Mutating a minibinder against a DNA-binding protein

Target sequence: MSTSNDDELSMLRNQRKLELQKQIEAQASKQVEAEFAEHQKQVENSAIDSAMKKLLTPDARSRLATISLATPERSNQIKQSIIHMYESKSFKPPMSDKQLKSLLLSQSKSRHSASIRRI

Starting binder sequence: SSFAERLERAQFIVRIFFTFGTEDLSPKKFRYYVLIVLHLARQVIRRTDDEEVRRRIRRYMRDIRGADIDEAISLMRDLLEYLREQ

Co-folded model of the target and the binder:
């Protein structure tokens, strides 16, 4: 009885020790992934900005930089749209400030229509 | 973000490197992105049961480490497409 209870407590302690080790390993793995994701994001932003230097006139880049200070997520969406437009050959680089303003107006109207449908 | 999403983002960025070059990107930032691609490759190595897949991914990783910038970009593009198929 006493020996049996001691064995059960020992098993429970060992089980908790293994669970704690598993939690520590999972947390360390999560931290490594978070560091990679953060650095991945920084390099991605640098690569996209380098593409903007080649795709936009200086005036257009200046306007986009102002938007980046005020609304970073909107700016990122605009940059990705410009790259997609280049890949689909929808404009001839470099994009002028006037063309960028037209894109911004088109994007603003799309946002007012609630949401992009997922079909 | 899921593995599929991280893989898709990496493919997009490597396509940017291929299309626009890397001359405006610091060598440190380029090298770090190589490490990110290799990290994704190691995750597939750990998950796959197919020894031929592991061997092929390890070959890509070795070749990328020994390549100059332009060759590394091409190899990373090919590796990422191969990882996507697994």
């Amino acid at each position: 009885m006493s020996t049996s209870n001691d064995d059960e407590l020992s098993m429970l302690r060992n089980q908790r020790k293994l669970e704690l080790q598993k939690q520590i390993e999972a947390q360390a793995s999560k931290q490594v992934e978070a560091e990679f994701a953060e650095h991945q994001k920084q390099v991605e932003n640098s690569a996209i900005d380098s593409a903007m230097k080649k795709l936009l006139t200086p005036d257009a880049r200046s306007r986009l930089a102002t938007i980046s200070l005020a609304t970073p997520e909107r700016s990122n969406q605009i940059k990705q749209s410009i790259i997609h437009m280049y890949e689909s050959k929808s404009f001839k680089p470099p994009m002028s400030d006037k063309q960028l303003k037209s894109l911004l107006l088109s994007q603003s109207k799309s946002r007012h229509s609630a949401s992009i449908r997922r079909i | 973000s899921s593995f599929a999403e991280r893989l898709e983002r990496a493919q997009f960025i490597v396509r940017i490197f291929f299309t626009f070059g890397t001359e405006d990107l610091s060598p440190k930032k380029f090298r770090y992105y190589v490490l990110i691609v290799l990290h994704l490759a190691r995750q597939v190595i750990r998950r796959t049961d197919d020894e031929e897949v592991r061997r092929r991914i390890r070959r890509y990783m070795r070749d990328i480490r020994g390549a100059d910038i332009d060759e590394a970009i091409s190899l990373m593009r090919d590796l990422l497409e191969y990882l996507r198929e697994q």

The site is helical, formed by the target's V32 to L55 and Q80 to E87. The 86-residue minibinder meets it with helix 1, helix 2 and the loop between them. All structures and binding outcomes here come from computation, not measurement. Each step mutates the working design, the best so far, and is compared with it. Mutated residues are always the binder's, and the residues they contact are the target's.

1. Q: In helix 1, R9 forms a salt bridge with the target's E44, and I13 packs against E44 and I48. What happens with R9→Y and I13→H? A: Predicted affinity decreases sharply, and the starting design stays. The complex cannot be modelled reliably, so the new contacts are unknown. Rings may fit poorly here, especially a polar one beside the target's hydrophobic I48.

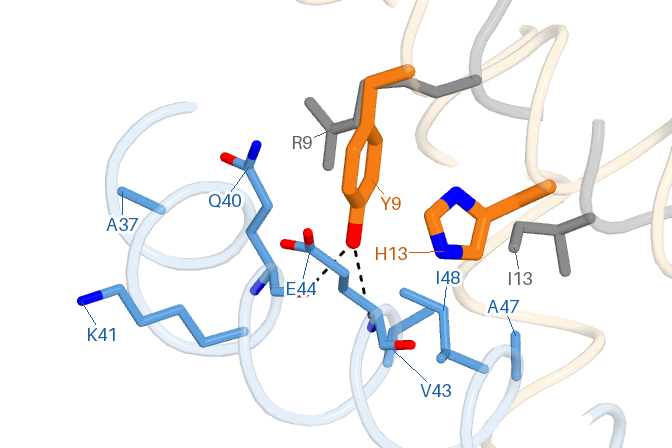
R9→Y and I13→H near the target's E44 and I48, with old side chains gray, new ones orange and target residues blue. Each close-up shows one of several predicted models, with close polar atoms joined by dashes; only those that persist from model to model count as bonds in the text.

2. Q: R9 pairs with the target's E44, while F17, also in helix 1, only grazes V43 and A47. What do R9→K and F17→Y do? A: The binder is predicted to bind more tightly, and both mutations enter the working design. K9 gives up the salt bridge, but Y17 packs against the target's A47 and I13 gains contact with V43. Closer seating of helix 1 may outweigh the lost charge pair.

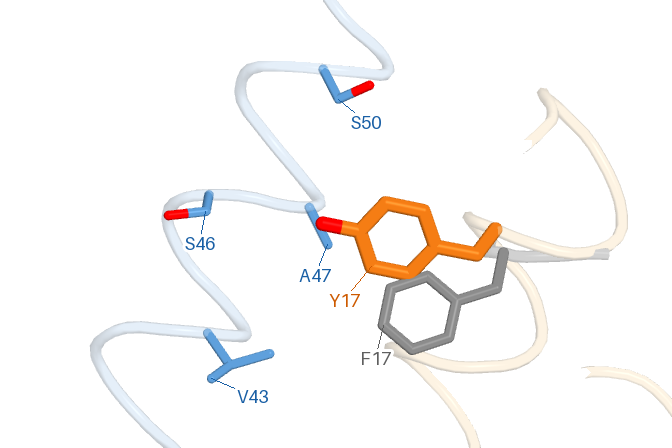
F17→Y beside the target's V43, S46, A47 and S50.

3. Q: A10 in helix 1 brushes the target's Q40, and H39 in helix 2 hydrogen-bonds to E33 and rests on F36. How do A10→T and H39→W fare? A: Predicted affinity decreases steeply, so both are dropped. T10 meets the target's F36, W39 lies against E33, and I16 loses contact with I48. The added bulk may shift the binder out of position.

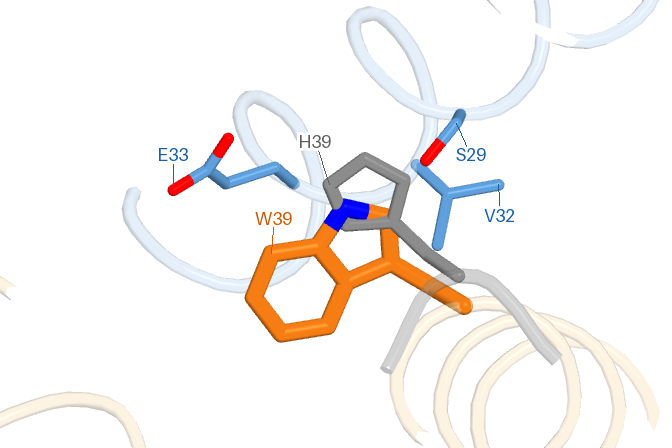
H39→W near the target's V32 and E33, with the old binder overlaid on the new pose.

4. Q: F20 in helix 1 packs against the target's A51, K54, L55 and Y86, and the loop's E23 forms a salt bridge with K54. What follows from F20→L and E23→Q? A: This variant is predicted to bind much more weakly and is set aside. L20 no longer packs on the target's K54, and Q23 offers it only a hydrogen bond. Leucine may fill this largely hydrophobic patch less well than a flat ring does.

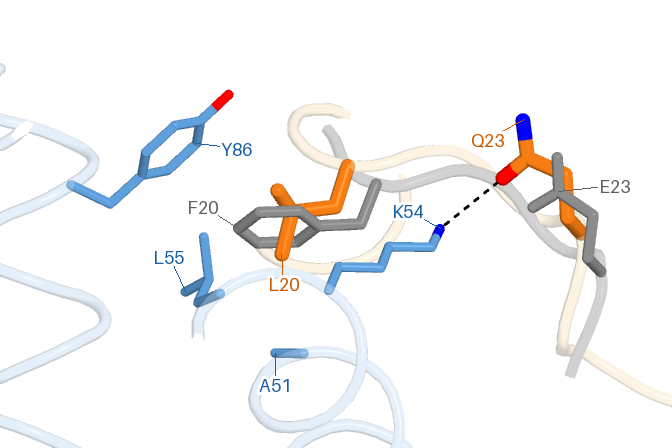
F20→L and E23→Q with the target's A51, K54, L55 and Y86.

5. Q: The loop's D24 bonds to the target's S50 and K53, and K29 in helix 2 hydrogen-bonds to S46. What is the effect of D24→N and K29→D? A: Predicted affinity is about the same, and the working design stands. N24 makes only glancing contact, while D29 still bonds to the target's S46. Neither original charge appears essential.

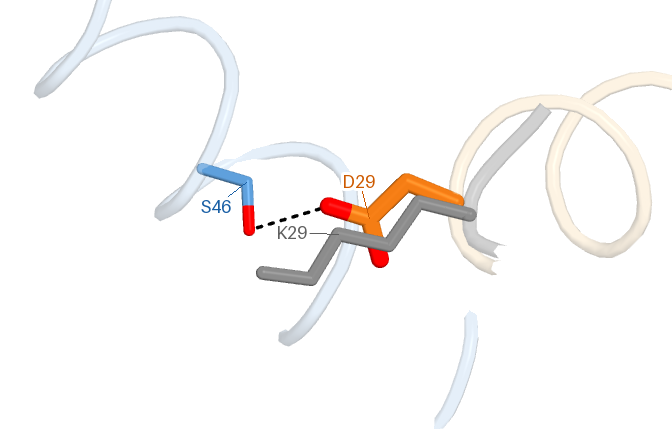
K29→D beside the target's S46.

6. Q: In helix 2, K29 contacts the target's S46 and Y32 leans on H39. What about K29→I and Y32→L? A: Predicted affinity increases, and both are carried forward. I29 packs against the target's V43 and S46, L32 keeps the contact with H39, and I36 now reaches V43. Covering that valine with nonpolar side chains plausibly repays the hydrogen bond lost at position 29.

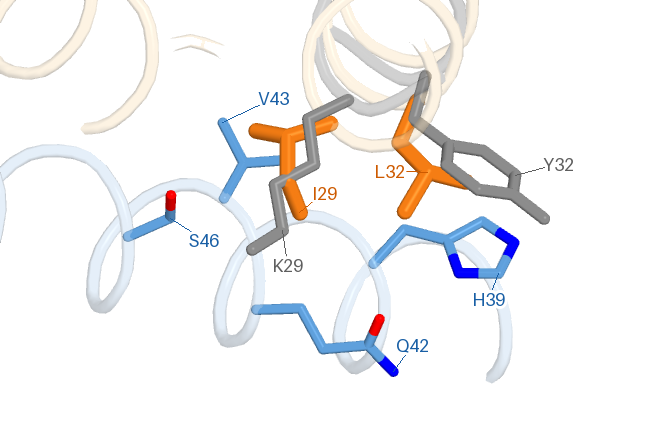
K29→I and Y32→L facing the target's H39, Q42, V43 and S46.

7. Q: F20 lies against the target's A51, K54, L55 and Y86, and L35 in helix 2 just reaches F36. What comes of F20→Y and L35→F? A: The design is predicted to bind far more weakly, and neither is kept. Y20 has the same partners as before, and F35 packs on the target's H39. The contacts offer no clear explanation, though a hydroxyl may be costly to bury in the patch around position 20.

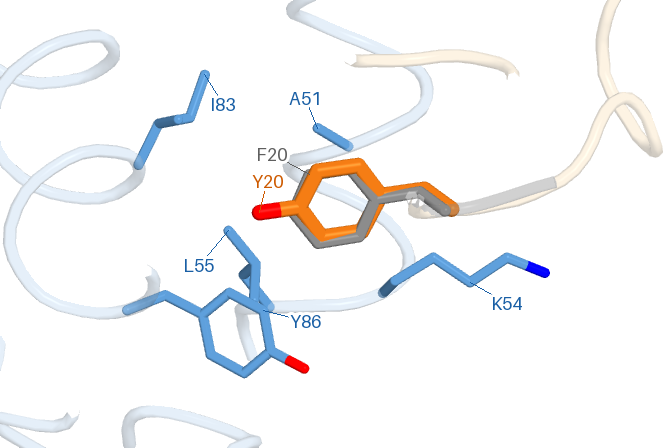
F20→Y among the target's A51, K54, L55, I83 and Y86.

8. Q: L32 rests on the target's H39, while the binder's own H39 contacts E33 and F36. How does the design respond to L32→H and H39→V? A: Predicted affinity hardly moves, so the pair is not adopted. H32 adds a hydrogen bond to the target's Q42, and V39 keeps F36 but loses the bond to E33. These changes may offset each other, or both bonds may matter little.

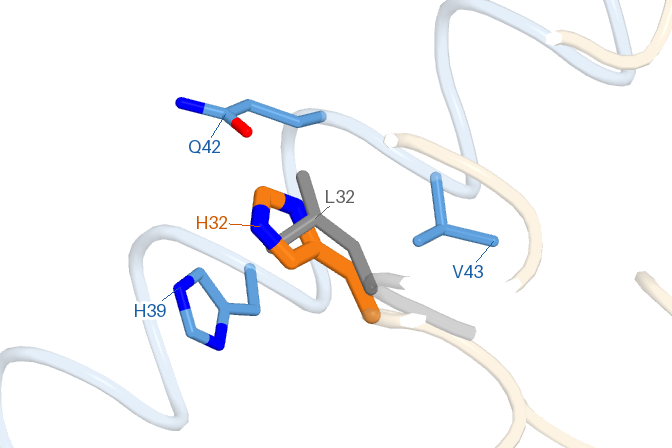
L32→H near the target's H39, Q42 and V43.

9. Q: In helix 1, R15 forms a salt bridge with the target's E87, and I16 packs on A47 and I48. What do R15→N and I16→M bring? A: Predicted affinity decreases, and both are discarded. N15 has no lasting target contact, and M16 trades the old partners for the target's I83. The missing charge pair or the displaced packing could account for the loss.

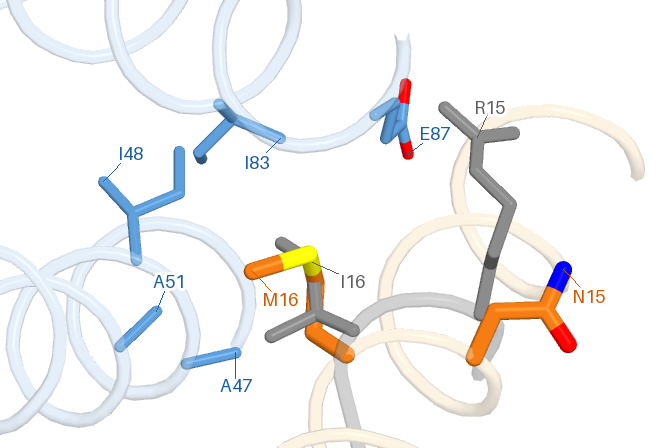
R15→N and I16→M with the target's A47, I48, I83 and E87.

10. Q: I16 sits against the target's A47 and I48, and E23 pairs with K54. What happens with I16→W and E23→L? A: The variant is predicted to bind much more weakly and is dropped. W16 reaches the target's A51, L55, I83 and Y86, L23 only skims S50, and Y17 comes away from A47. The large indole may prop helix 1 off its seat.

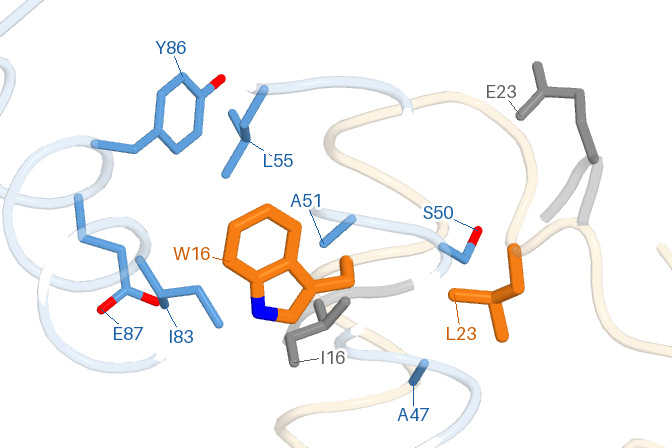
I16→W and E23→L near the target's A47, S50, A51, L55, I83 and Y86.

11. Q: Neither F18 in helix 1 nor R54 in helix 3 of the binder consistently touches the target. What do F18→E and R54→K do? A: Predicted affinity is essentially unchanged, as is the working design. The new side chains also stay clear of the target, which probably explains the tolerance.

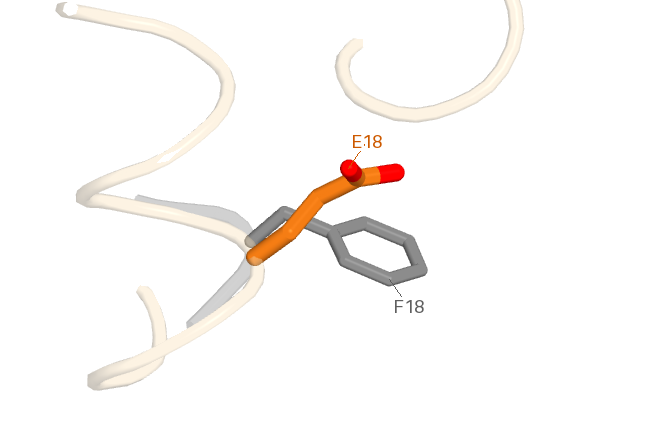
F18→E, with no target residue close enough to draw.

12. Q: I16 packs on the target's A47 and I48, and Q43 in helix 2 lightly touches E33. How does I16→W fare alongside Q43→K? A: Predicted affinity decreases greatly, and neither is retained. K43 gains a salt bridge with the target's E33, but W16 again abandons A47 and I48. Shared with step 10, the tryptophan is the likelier cause.

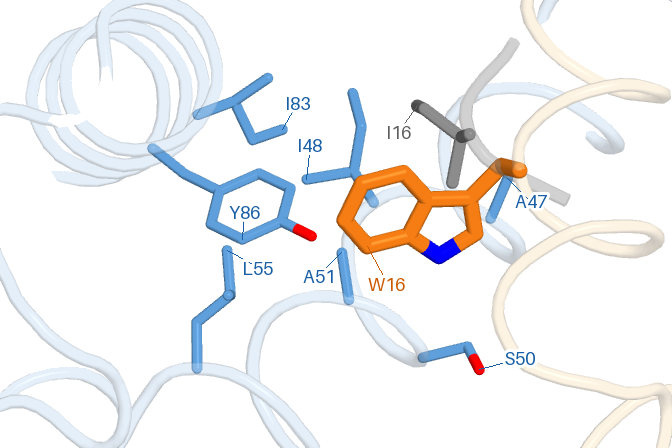
I16→W with the target's A47, I48, A51, L55 and Y86.

13. Q: K9 packs on the target's Q40, and I36 in helix 2 contacts H39, Q40 and V43. What results from K9→Y and I36→L? A: The binder is predicted to bind more weakly, so the working design stays. Y9 lies against the target's Q40 and E44, L36 swaps H39 for F36, and R6 loses contact with Q40. The new shapes may disturb the neighboring fit.

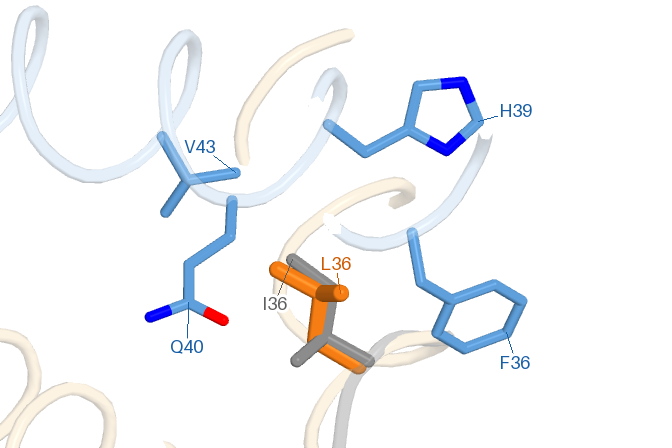
I36→L beside the target's F36, H39, Q40 and V43.

14. Q: In helix 2, Y33 packs on the target's V43, and I36 on H39, Q40 and V43. What is the outcome of Y33→L and I36→V? A: Predicted affinity increases, and both join the working design. L33 still covers the target's V43, while V36 keeps H39 and Q40. Elsewhere, L32 reaches Q42 and Y17 hydrogen-bonds to the backbone of A47. Smaller side chains may let the helices settle closer.

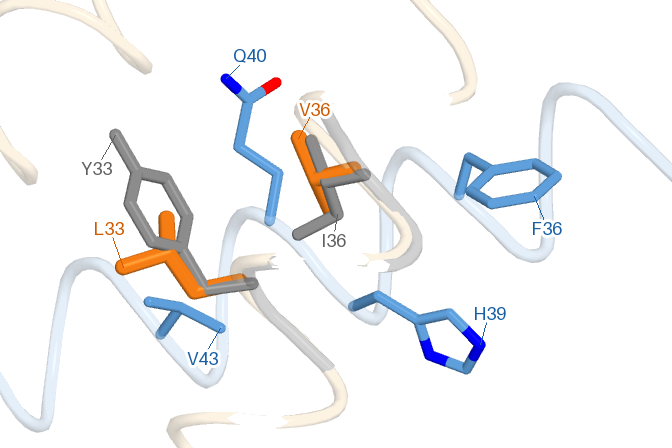
Y33→L and I36→V facing the target's F36, H39, Q40 and V43.

15. Q: I13 packs against the target's V43 and E44, and F20 against A51, K54, L55 and Y86. What about I13→F with F20→Q? A: Predicted affinity decreases drastically, and both are rejected. No trustworthy model of the complex emerges. A ring may crowd position 13, and polar glutamine probably replaces the hydrophobic F20 poorly.

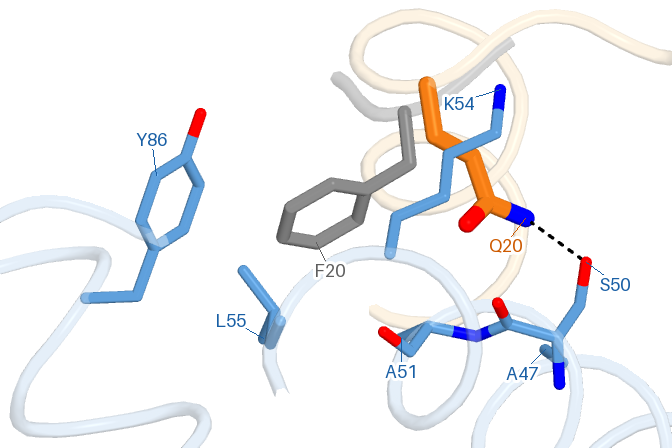
F20→Q near the target's A51, K54, L55 and Y86.

16. Q: In helix 1, R6 forms a salt bridge with the target's E33 and a backbone hydrogen bond with Q40, which A10 grazes. What follows from R6→N and A10→Y? A: This design is predicted to bind far more weakly and goes no further. N6 loses both bonds, Y10 packs on the target's Q40 and V43, and F12 leaves I48. Asparagine seems too short to reach E33, and tyrosine may act as a wedge.

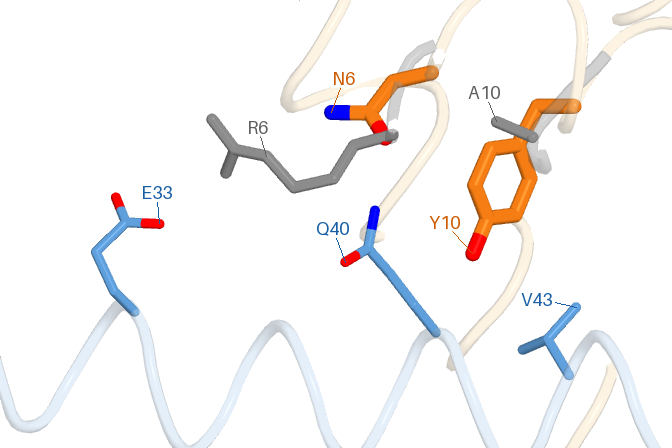
R6→N and A10→Y with the target's E33, Q40 and V43.

17. Q: In helix 2, K28 has no regular target contact, and L35 brushes the target's F36. What do K28→R and L35→R do? A: Predicted affinity holds roughly level, and neither is adopted. R28 hydrogen-bonds to the target's Q42, while R35 skims F36 and H39. Such peripheral contacts probably add little, since water competes for them.

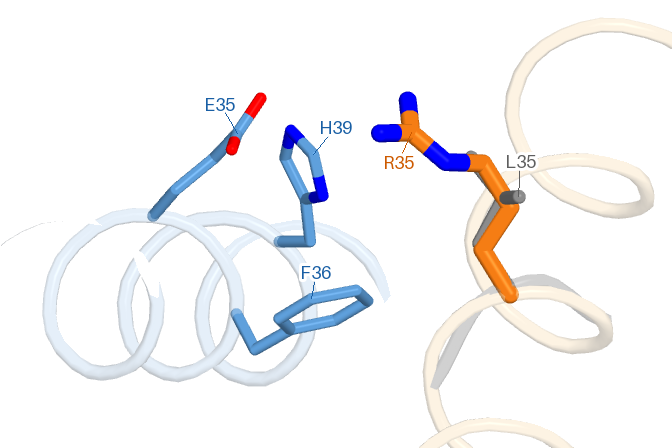
L35→R near the target's E35, F36 and H39.

18. Q: D24 forms a salt bridge with the target's K53, and L32 packs on H39 and Q42. How do D24→V and L32→F fare? A: The variant is predicted to bind more weakly and is not kept. V24 rests on the target's S50, and F32 retains leucine's partners. Step 5 lost the same bridge without a net penalty, so a nonpolar loop residue or the bulkier ring may be responsible.

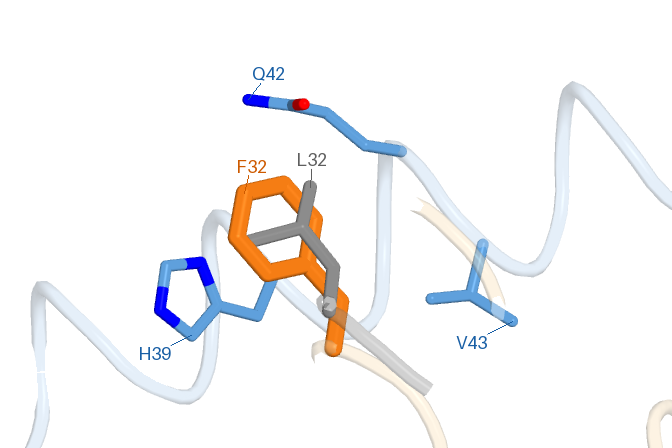
L32→F beside the target's H39, Q42 and V43.

19. Q: E23 pairs with the target's K54, and Q43 hydrogen-bonds to E33. What happens with E23→N and Q43→W? A: Predicted affinity stays about where it was, and so does the working design. Neither new residue keeps a lasting target contact, suggesting that both original bonds are dispensable.

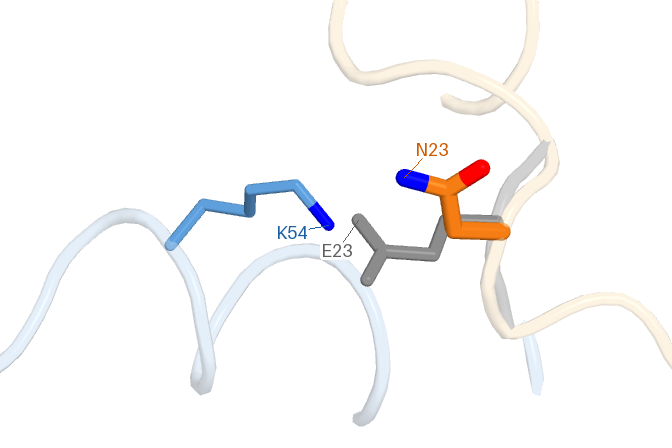
E23→N near the target's K54.

The best design overall comes from step 14 and is predicted to bind far more tightly than the start, with a confidently modelled interface. It carries R9→K, F17→Y, K29→I, Y32→L, Y33→L and I36→V.

Final binder sequence: SSFAERLEKAQFIVRIYFTFGTEDLSPKIFRLLVLVVLHLARQVIRRTDDEEVRRRIRRYMRDIRGADIDEAISLMRDLLEYLREQ

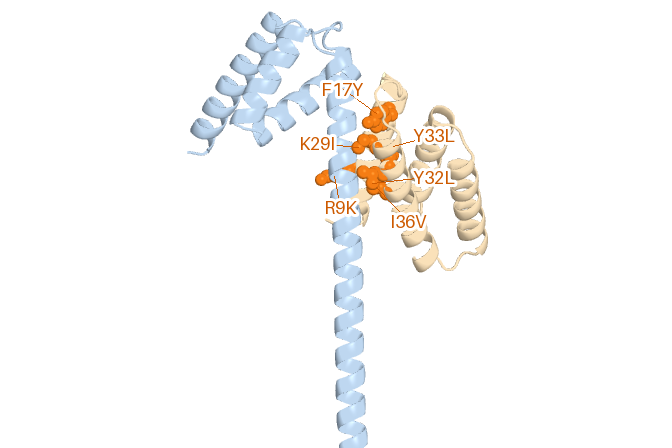
The final complex, with the target pale blue, the binder pale orange and side chains that differ from the start as orange spheres.

Because mutations come in pairs, what this target wants from each position is an inference. In helix 1, the predictions favor phenylalanine at 20 against the target's A51, L55 and Y86, isoleucines at 13 and 16 along V43 to I48, and tyrosine at 17 on A47. The unmutated F12 covers the target's I48 and I83. In helix 2, they favor compact aliphatic residues at 29, 32, 33 and 36, facing the target's H39 to S46. Arginines at 6 and 15, paired with the target's E33 and E87, look worth keeping, whereas the loop's salt bridges appear optional.

The predictions argue against enlarging A10, placing rings at 9 or 13, putting tryptophan at 16 or 39, and replacing F20 with leucine, tyrosine or glutamine. Overall, they favor close, modestly sized nonpolar packing over added bulk or extra polar bonds at the rim.